Scientist: The target is a polyketide cyclase from Micrococcaceae: MRRLQLEMRTELQAPASKVFDFVADHTNAPRWQNGIDDIRRITPGPLRVGTEHELTRRFAGMKVVARNRFIAYEPGRFVAFEIPSGKMTGVASYLVEPTGSDTCRLTSKVDFQVGGLARFAVPLLTVIFKRDDEKALAALKVLMDQP

The starting design is a 67-residue minibinder: NEFIEEADEILEIFDEEDLEEALSILLFFMFGKASSIEIEYEGEEINAESLKKRIREVFSFFVEGNQ

Co-folded model of the target and the binder:
């Protein structure tokens, strides 16, 4: 097993509650994350522990159905979602902290264990996923920093 | 692109099982760090060559950005 960890931060010119509500609602992902087009919430009611989102996409001759489930939810501040899939285990999270009345900091974190021969690709995977997260955070900043 | 070349070199040592695992990791990140993924392969027979082709396409998506 080899650990893959990403932690990215960005400062936003928007209230923490606005930023958090936007990123925690994964139906917003197409507006700021590359390659996500068709995503919906499949659990009824407000966002909470156990909330699930489902994405379906065709790409490269594959139909992919993906889901995630919230394992922690602190309104206005923190959401974590579990990543148990086959031989991978880990957690992803968003933490949003006020830095002023109309400003905040978002921390995006991923922490996985990777097994098999794929563990040898972890350094390469870390670089490309960091670049992808940087692009997503930059897009988020453009959306949130609007007056 | 140097990342694509590096990926191709790594993939040459993988068998089919390892190629399937690598593809799953890439798709996992592509789809918002999903907690579960189901894949339905369409078209070509599933073997090492068709898996490498799919991996290159997903990897290029990350490296080349939104095209």
């Amino acid at each position: 097993m080899r650990r893959l960890q990403l932690e990215m931060r960005t400062e936003l010119q928007a209230p923490a509650s606005k930023v958090f509500d936007f990123v925690a609602d994964h139906t917003n992902a197409p507006r700021w994350q590359n390659g996500i087009d068709d995503i919906r919430r499949i659990t009824p009611g407000p966002l909470r522990v156990g909330t699930e989102h489902e994405l379906t996409r065709r790409f490269a001759g594959m139909k992919v159905v993906a889901r995630n489930r919230f394992i922690a939810y602190e309104p206005g501040r923190f959401v974590a979602f579990e990543i148990p899939s086959g031989k991978m285990t880990g957690v992803a999270s968003y933490l949003v902290e006020p830095t002023g009345s109309d400003t905040c900091r978002l921390t995006s974190k991923v922490d996985f264990q990777v097994g098999g021969l794929a563990r040898f690709a972890v350094p390469l995977l870390t670089v490309i996923f960091k670049r992808d997260d940087e692009k997503a955070l930059a897009a988020l900043k453009v959306l949130m920093d609007q007056p | 692109n140097e990342f694509i070349e590096e990926a191709d070199e790594i993939l040459e040592i993988f068998d089919e099982e390892d190629l399937e695992e690598a593809l799953s990791i890439l798709l996992f990140f592509m789809f918002g760090k999903a907690s579960s993924i189901e894949i339905e392969y369409e078209g070509e027979e599933i073997n090492a060559e068709s898996l490498k082709k799919r991996i290159r396409e997903v990897f290029s998506f990350f490296v080349e950005g939104n095209q």

How does it sit?

Colleague: Its second helix lies against target Met62, Met88, Phe112 and Phe129, while its first and third helices meet the target helix bearing Leu124 and Ile128. A binder strand pairs with the target backbone from Lys63 to Arg67. All structures and binding effects here come from computation, not measurement.

Scientist: What does Ala22Leu/Phe29Tyr do in the first round?

Colleague: It is expected to enhance affinity greatly and becomes the running best. In the second helix, Leu22 reaches target Leu125, where alanine had no stable contact. Tyr29 keeps the ring's packing against target Val110, Phe112 and Phe129 and adds a hydrogen bond to target Asp133. Both plausibly help, though their contributions cannot be separated here.

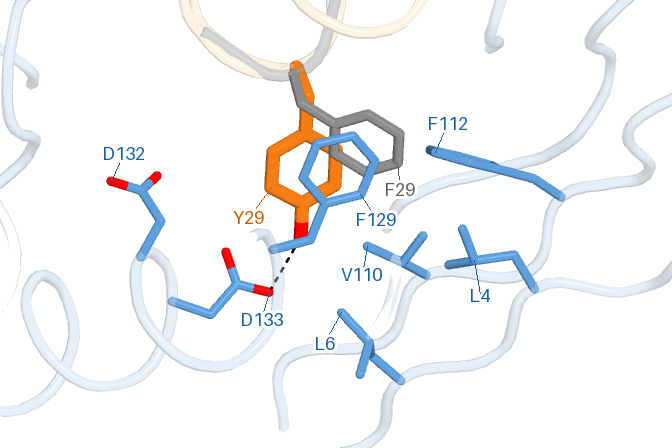
Phe29Tyr near target Phe112, Phe129 and Asp133, with the old side chain gray, the new one orange and target residues blue. Here and below, any dashes link polar atoms that lie close in one sampled model; the text counts only contacts that most of the models share.

Scientist: How about Lys33Ala/Glu40Asp/Tyr41Arg?

Colleague: That is expected to be a far weaker binder, with no reliable placement on the target. Loop residue Lys33 loses the side chain that lay against target Phe81, Ala92 and Val110 and formed a salt bridge with target Asp133. That may matter, but the strand changes too, where Glu40 paired with target Lys63 and Tyr41 touched target Met62.

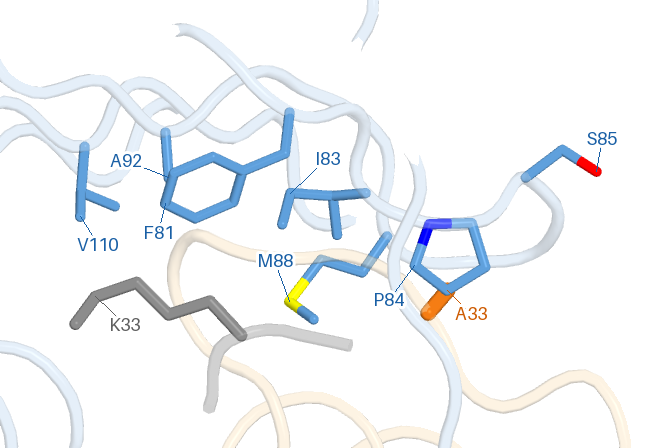
Lys33Ala, overlaid on the earlier pose, near target Phe81, Ala92 and Val110.

Scientist: And Leu27Ile/Ala34Leu/Glu57Asp?

Colleague: These are expected to reduce affinity. Residue 27 shifts from target Met62 to Val64, while residue 57 stays against target Ala60. Leu34 reaches beyond target Ala66 to Ile39, Leu55 and Asn68, but binder Gly32 loses its backbone hydrogen bond to that asparagine. The added bulk may displace the loop.

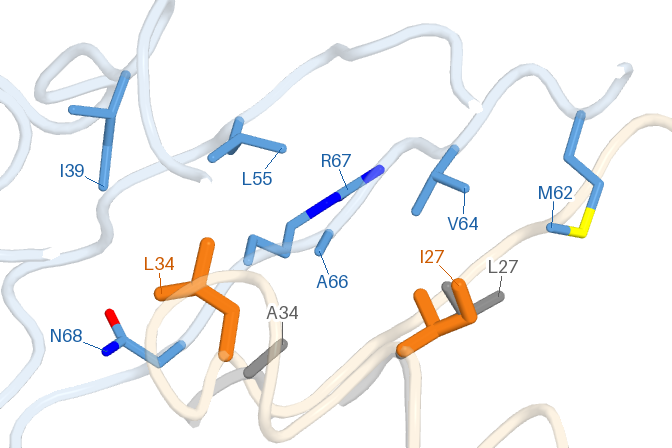
Ala34Leu and Leu27Ile among target Leu55, Met62, Val64, Ala66 and Asn68.

Scientist: What follows from Leu26Asp/Tyr41Glu?

Colleague: A much weaker binder is expected, and its pose is uncertain. Leu26 rested against target Leu125 and Phe129, and Tyr41 against target Met62. Both mutations put carboxylates at hydrophobic contacts, where shedding water is probably costly.

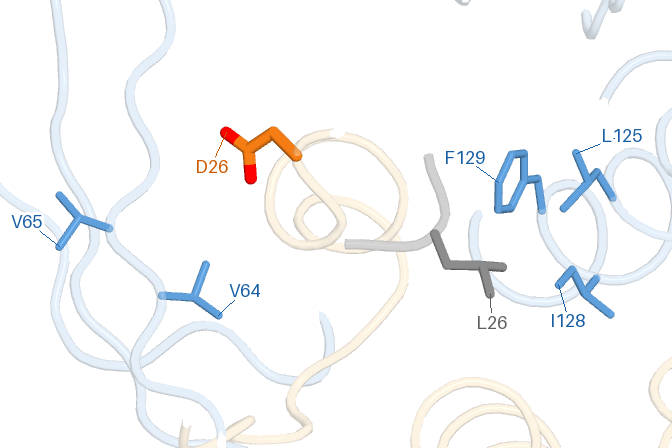
Leu26Asp, overlaid on the earlier pose, near target Leu125, Ile128 and Phe129.

Scientist: What about Phe28Val/Phe61Thr?

Colleague: Predicted affinity is about the same, so the running best stands. Val28 keeps target Met88 but loses Pro84. In the third helix, Thr61 still touches target Phe59 and trades packing against target Asn34 and Gly35 for a backbone hydrogen bond to that asparagine. Neither binder ring seems essential.

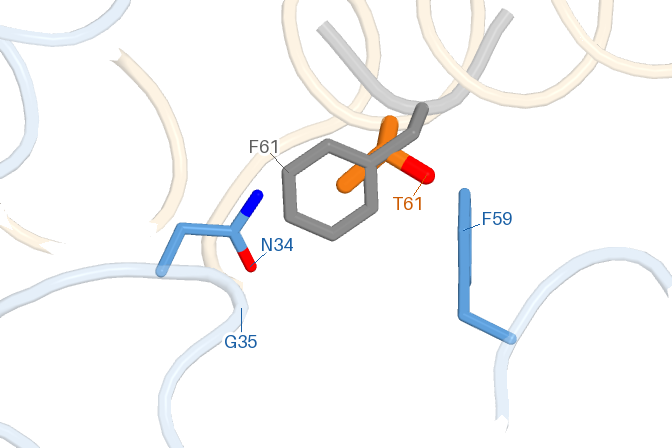
Phe61Thr beside target Asn34, Gly35 and Phe59.

Scientist: And Phe3Leu alone?

Colleague: It is expected to leave affinity essentially unchanged. This first-helix position goes from touching target Leu124, Val127 and Ile128 to touching just the valine, suggesting that the ring's wider reach adds little.

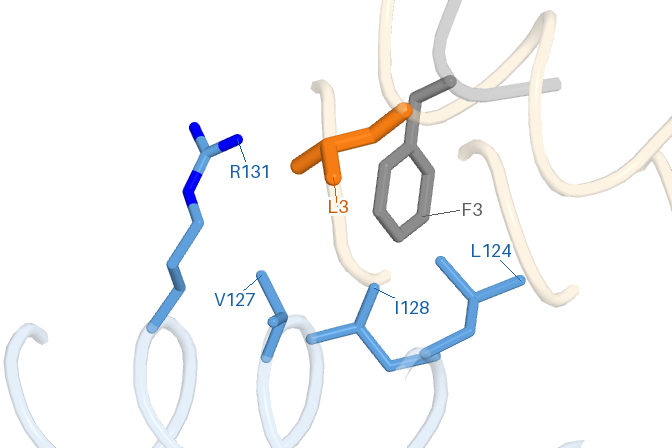
Phe3Leu beside target Leu124, Val127 and Ile128.

Scientist: What does Ala7Leu do?

Colleague: It is expected to enhance affinity and is carried forward. Alanine only grazed target Leu124, whereas leucine packs against it, and neighbouring binder Glu6 regains contact there. The longer hydrophobic side chain probably fills a gap between the helices.

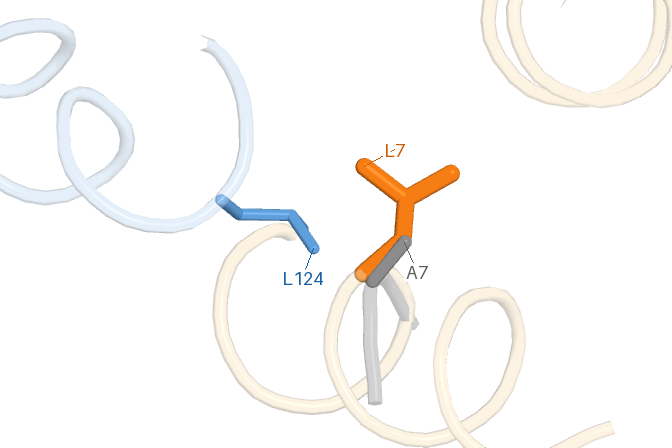
Ala7Leu next to target Leu124.

Scientist: How does Glu6Trp/Ala34Glu/Ser36Asp fare?

Colleague: It is expected to reduce affinity sharply. Trp6 keeps target Leu124 and adds Pro123, Glu34 leaves target Ala66 to hydrogen-bond with target His26 and Asn68, and Asp36 stays paired with target Arg67. However, binder Lys33 loses target Phe81 and Ala92, so the new acids may pull its loop out of position.

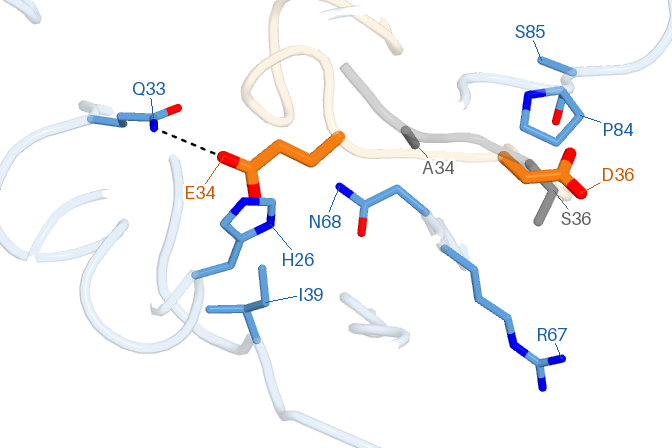
Ala34Glu and Ser36Asp near target His26, Arg67, Asn68 and Pro84.

Scientist: And Phe3Leu/Phe31Met/Asn66Val?

Colleague: This is expected to be a comparable binder and is not kept. Leu3 retains target Leu124 and Val127, and Val66 settles against target Asn34, which asparagine only brushed. Met31 preserves the ring's contacts with target Leu55, Arg57 and Val64, adding Thr56 and Ala66, so a flexible hydrophobic chain apparently serves there too.

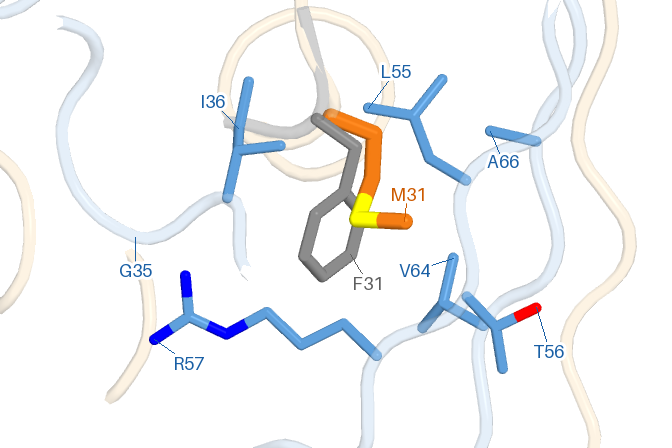
Phe31Met among target Leu55, Thr56, Arg57, Val64 and Ala66.

Scientist: What about Phe3Leu/Ile37Val/Glu57Lys?

Colleague: The result is expected to be a stronger binder, and all three join the running best. Leu3 keeps target Leu124 and Val127, Lys57 keeps target Ala60, and strand residue 37 loosens its contact with target Ala66. These contacts do not explain the gain, although Phe3Leu's earlier neutrality points toward the other mutations.

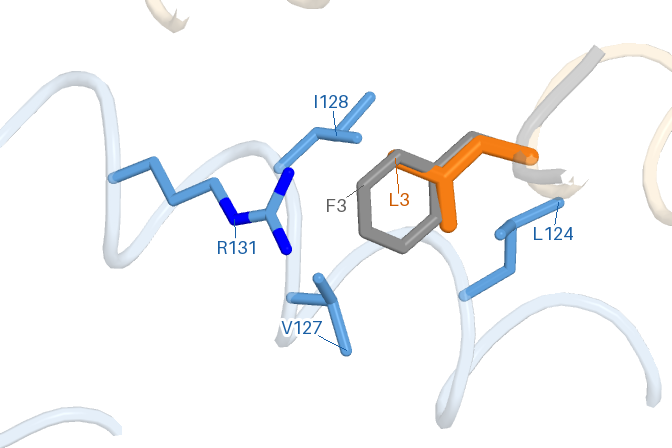
Phe3Leu near target Leu124, Val127 and Arg131.

Scientist: What happens with Phe62Leu?

Colleague: That mutation is expected to reduce affinity. From the third helix, leucine touches target Ile128, Phe129 and Asp132 just as phenylalanine did, while binder Lys33 loses target Phe81. The broader aromatic ring probably fills this site better.

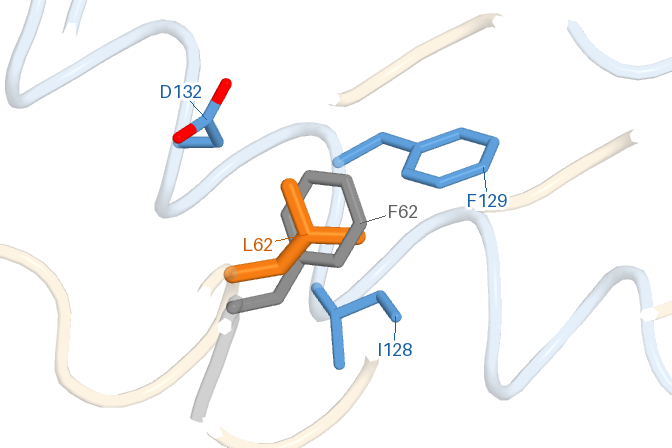
Phe62Leu against target Ile128, Phe129 and Asp132.

Scientist: And Phe28Thr/Ile46Val?

Colleague: Together they are expected to enhance affinity, and both are kept. Thr28 holds target Met88 and adds Ile83, while binder Lys33 gains a backbone hydrogen bond to target Asn68. A smaller residue 28 may let the loop settle, though valine there brought no gain alongside Phe61Thr. Loop residue 46 has no lasting target contact either way but could act indirectly.

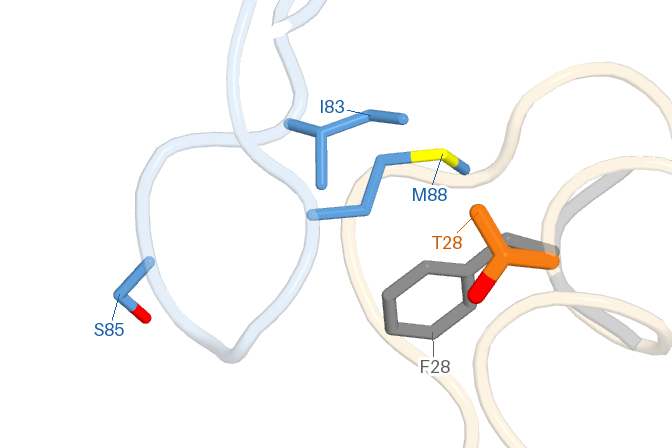
Phe28Thr beside target Ile83, Ser85 and Met88.

Scientist: What does Glu64Asp do?

Colleague: No real change in affinity is expected. Either acid at this third-helix position only skims target Lys135, so its length probably matters little.

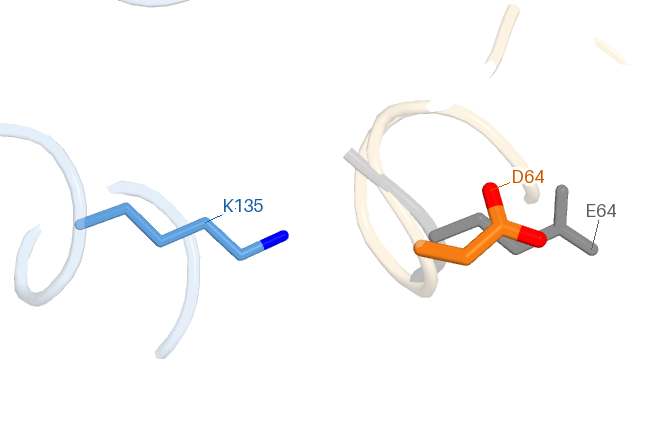
Glu64Asp near target Lys135.

Scientist: And the combination Glu64Asp/Asn66Ile?

Colleague: Predicted affinity again holds level, and neither is kept. The old residues had only marginal contact with target Lys135 and Asn34, respectively, and their replacements find no steady partner.

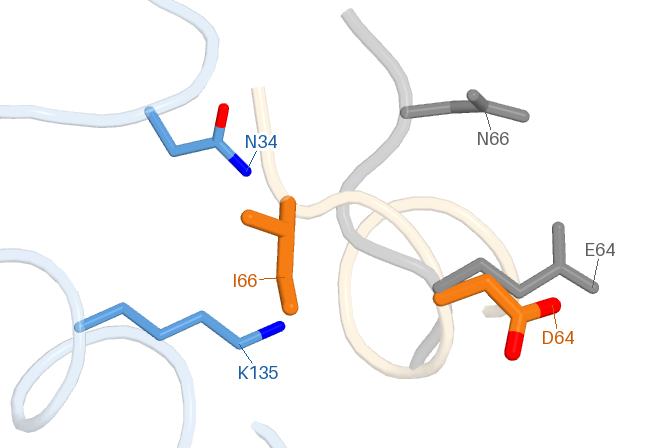
Asn66Ile and Glu64Asp near target Asn34 and Lys135, with the old binder overlaid on the new pose.

Scientist: How about Ile4Phe/Glu21Asp/Asn66Ile?

Colleague: This is expected to be a stronger binder and becomes the running best. Residue 4 makes no consistent target contact before or after, and Ile66 grazes target Phe59 instead of Asn34. Asp21, in the second helix, keeps a negative charge against target Lys87 on a shorter side chain. The contacts offer no clear reason for the gain.

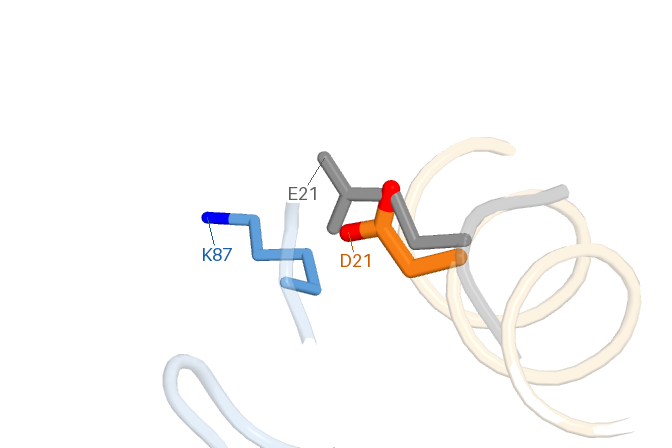
Glu21Asp beside target Lys87.

Scientist: What comes of Glu6Ile?

Colleague: Affinity is expected to stay about the same, so glutamate remains. Both side chains lie against target Leu124, and extra hydrophobicity here apparently adds little.

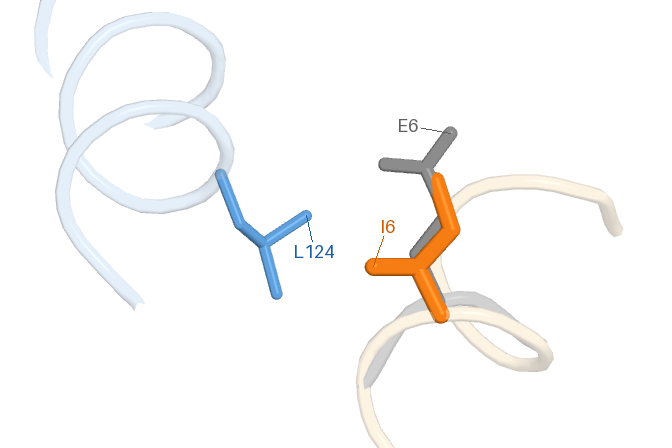
Glu6Ile next to target Leu124.

Scientist: And Leu3Asn/Tyr29Phe/Glu40Trp?

Colleague: They are expected to reduce affinity. Asn3 loses target Val127, and Phe29 keeps its packing but cannot hydrogen-bond to target Asp133. Trp40 maintains the strand pairing and adds packing against target Lys63 and Val65. The missing hydroxyl is a plausible cause, consistent with the first round, but it is not isolated.

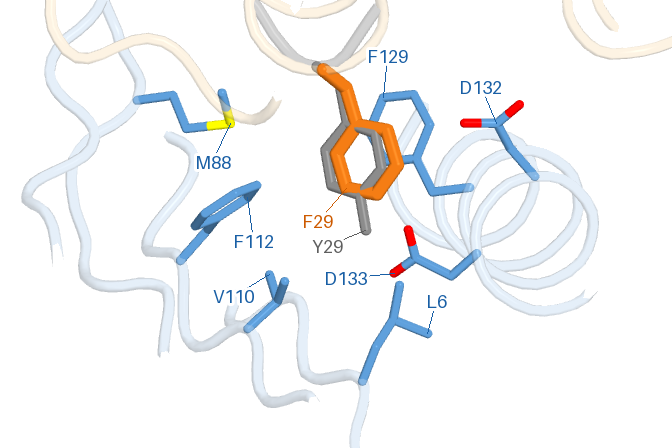
Tyr29Phe among target Leu6, Phe112, Phe129 and Asp133.

Scientist: What about Leu3Ala/Tyr29Asp/Ile39Thr?

Colleague: A far weaker binder is expected. Ala3 loses target Val127 and scarcely reaches Leu124, while Thr39 still meets target Met62. Asp29 gives up target Phe112 and the hydrogen bond, and sits close to target Asp132 and Asp133. Charge repulsion probably compounds the lost packing.

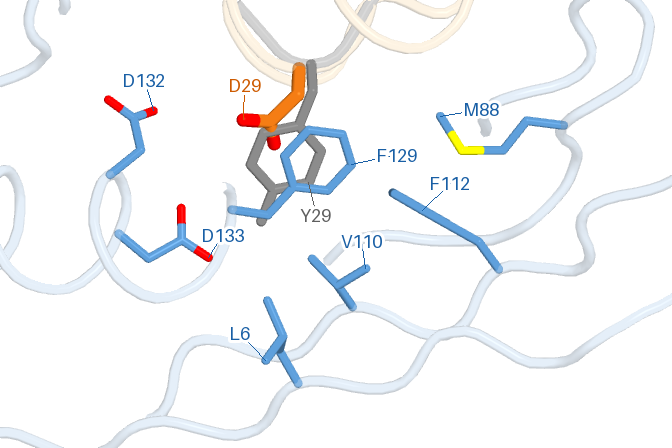
Tyr29Asp near target Phe112, Phe129, Asp132 and Asp133.

Scientist: Which design is best overall?

Colleague: The one from round fifteen, which is expected to be a far stronger binder than the start. It carries Phe3Leu/Ile4Phe/Ala7Leu/Glu21Asp/Ala22Leu/Phe28Thr/Phe29Tyr/Ile37Val/Ile46Val/Glu57Lys/Asn66Ile.

Its sequence is: NELFEELDEILEIFDEEDLEDLLSILLTYMFGKASSVEIEYEGEEVNAESLKKRIRKVFSFFVEGIQ

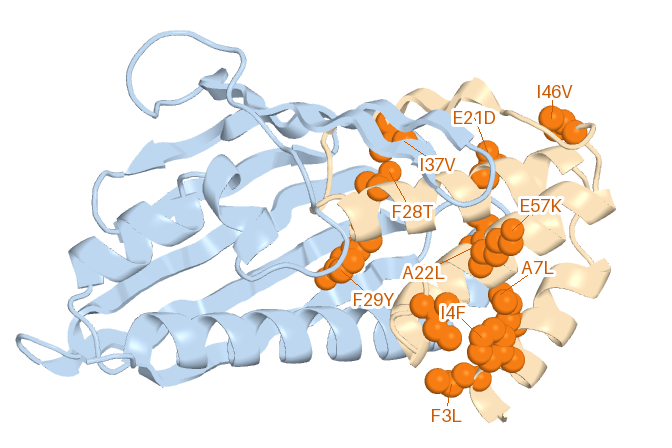
The final complex, with the target pale blue, the binder pale orange and side chains that differ from the start as orange spheres.

Scientist: So what does this target want from a binder?

Colleague: The predictions favor hydrophobic cover for target Leu124, Leu125, Ile128 and Phe129, supplied by binder Leu7, Leu22, Leu26 and Phe62. Of these, Leu7 and Phe62 have the support of single mutations. They also favor partners for target Asp133, with binder Tyr29 offering a ring and a hydroxyl, and Lys33 a long chain and a positive charge. Backbone pairing with target Lys63, Val65 and Arg67 persists in every running best, while binder positions 3, 28, 31 and 61 appear to manage without aromatic rings.

The predictions disfavor shrinking Phe62 to leucine. They also argue against acids at binder positions 26 and 29, removing Lys33, and bulky or acidic replacements for Ala34, although those warnings rest on combined mutations.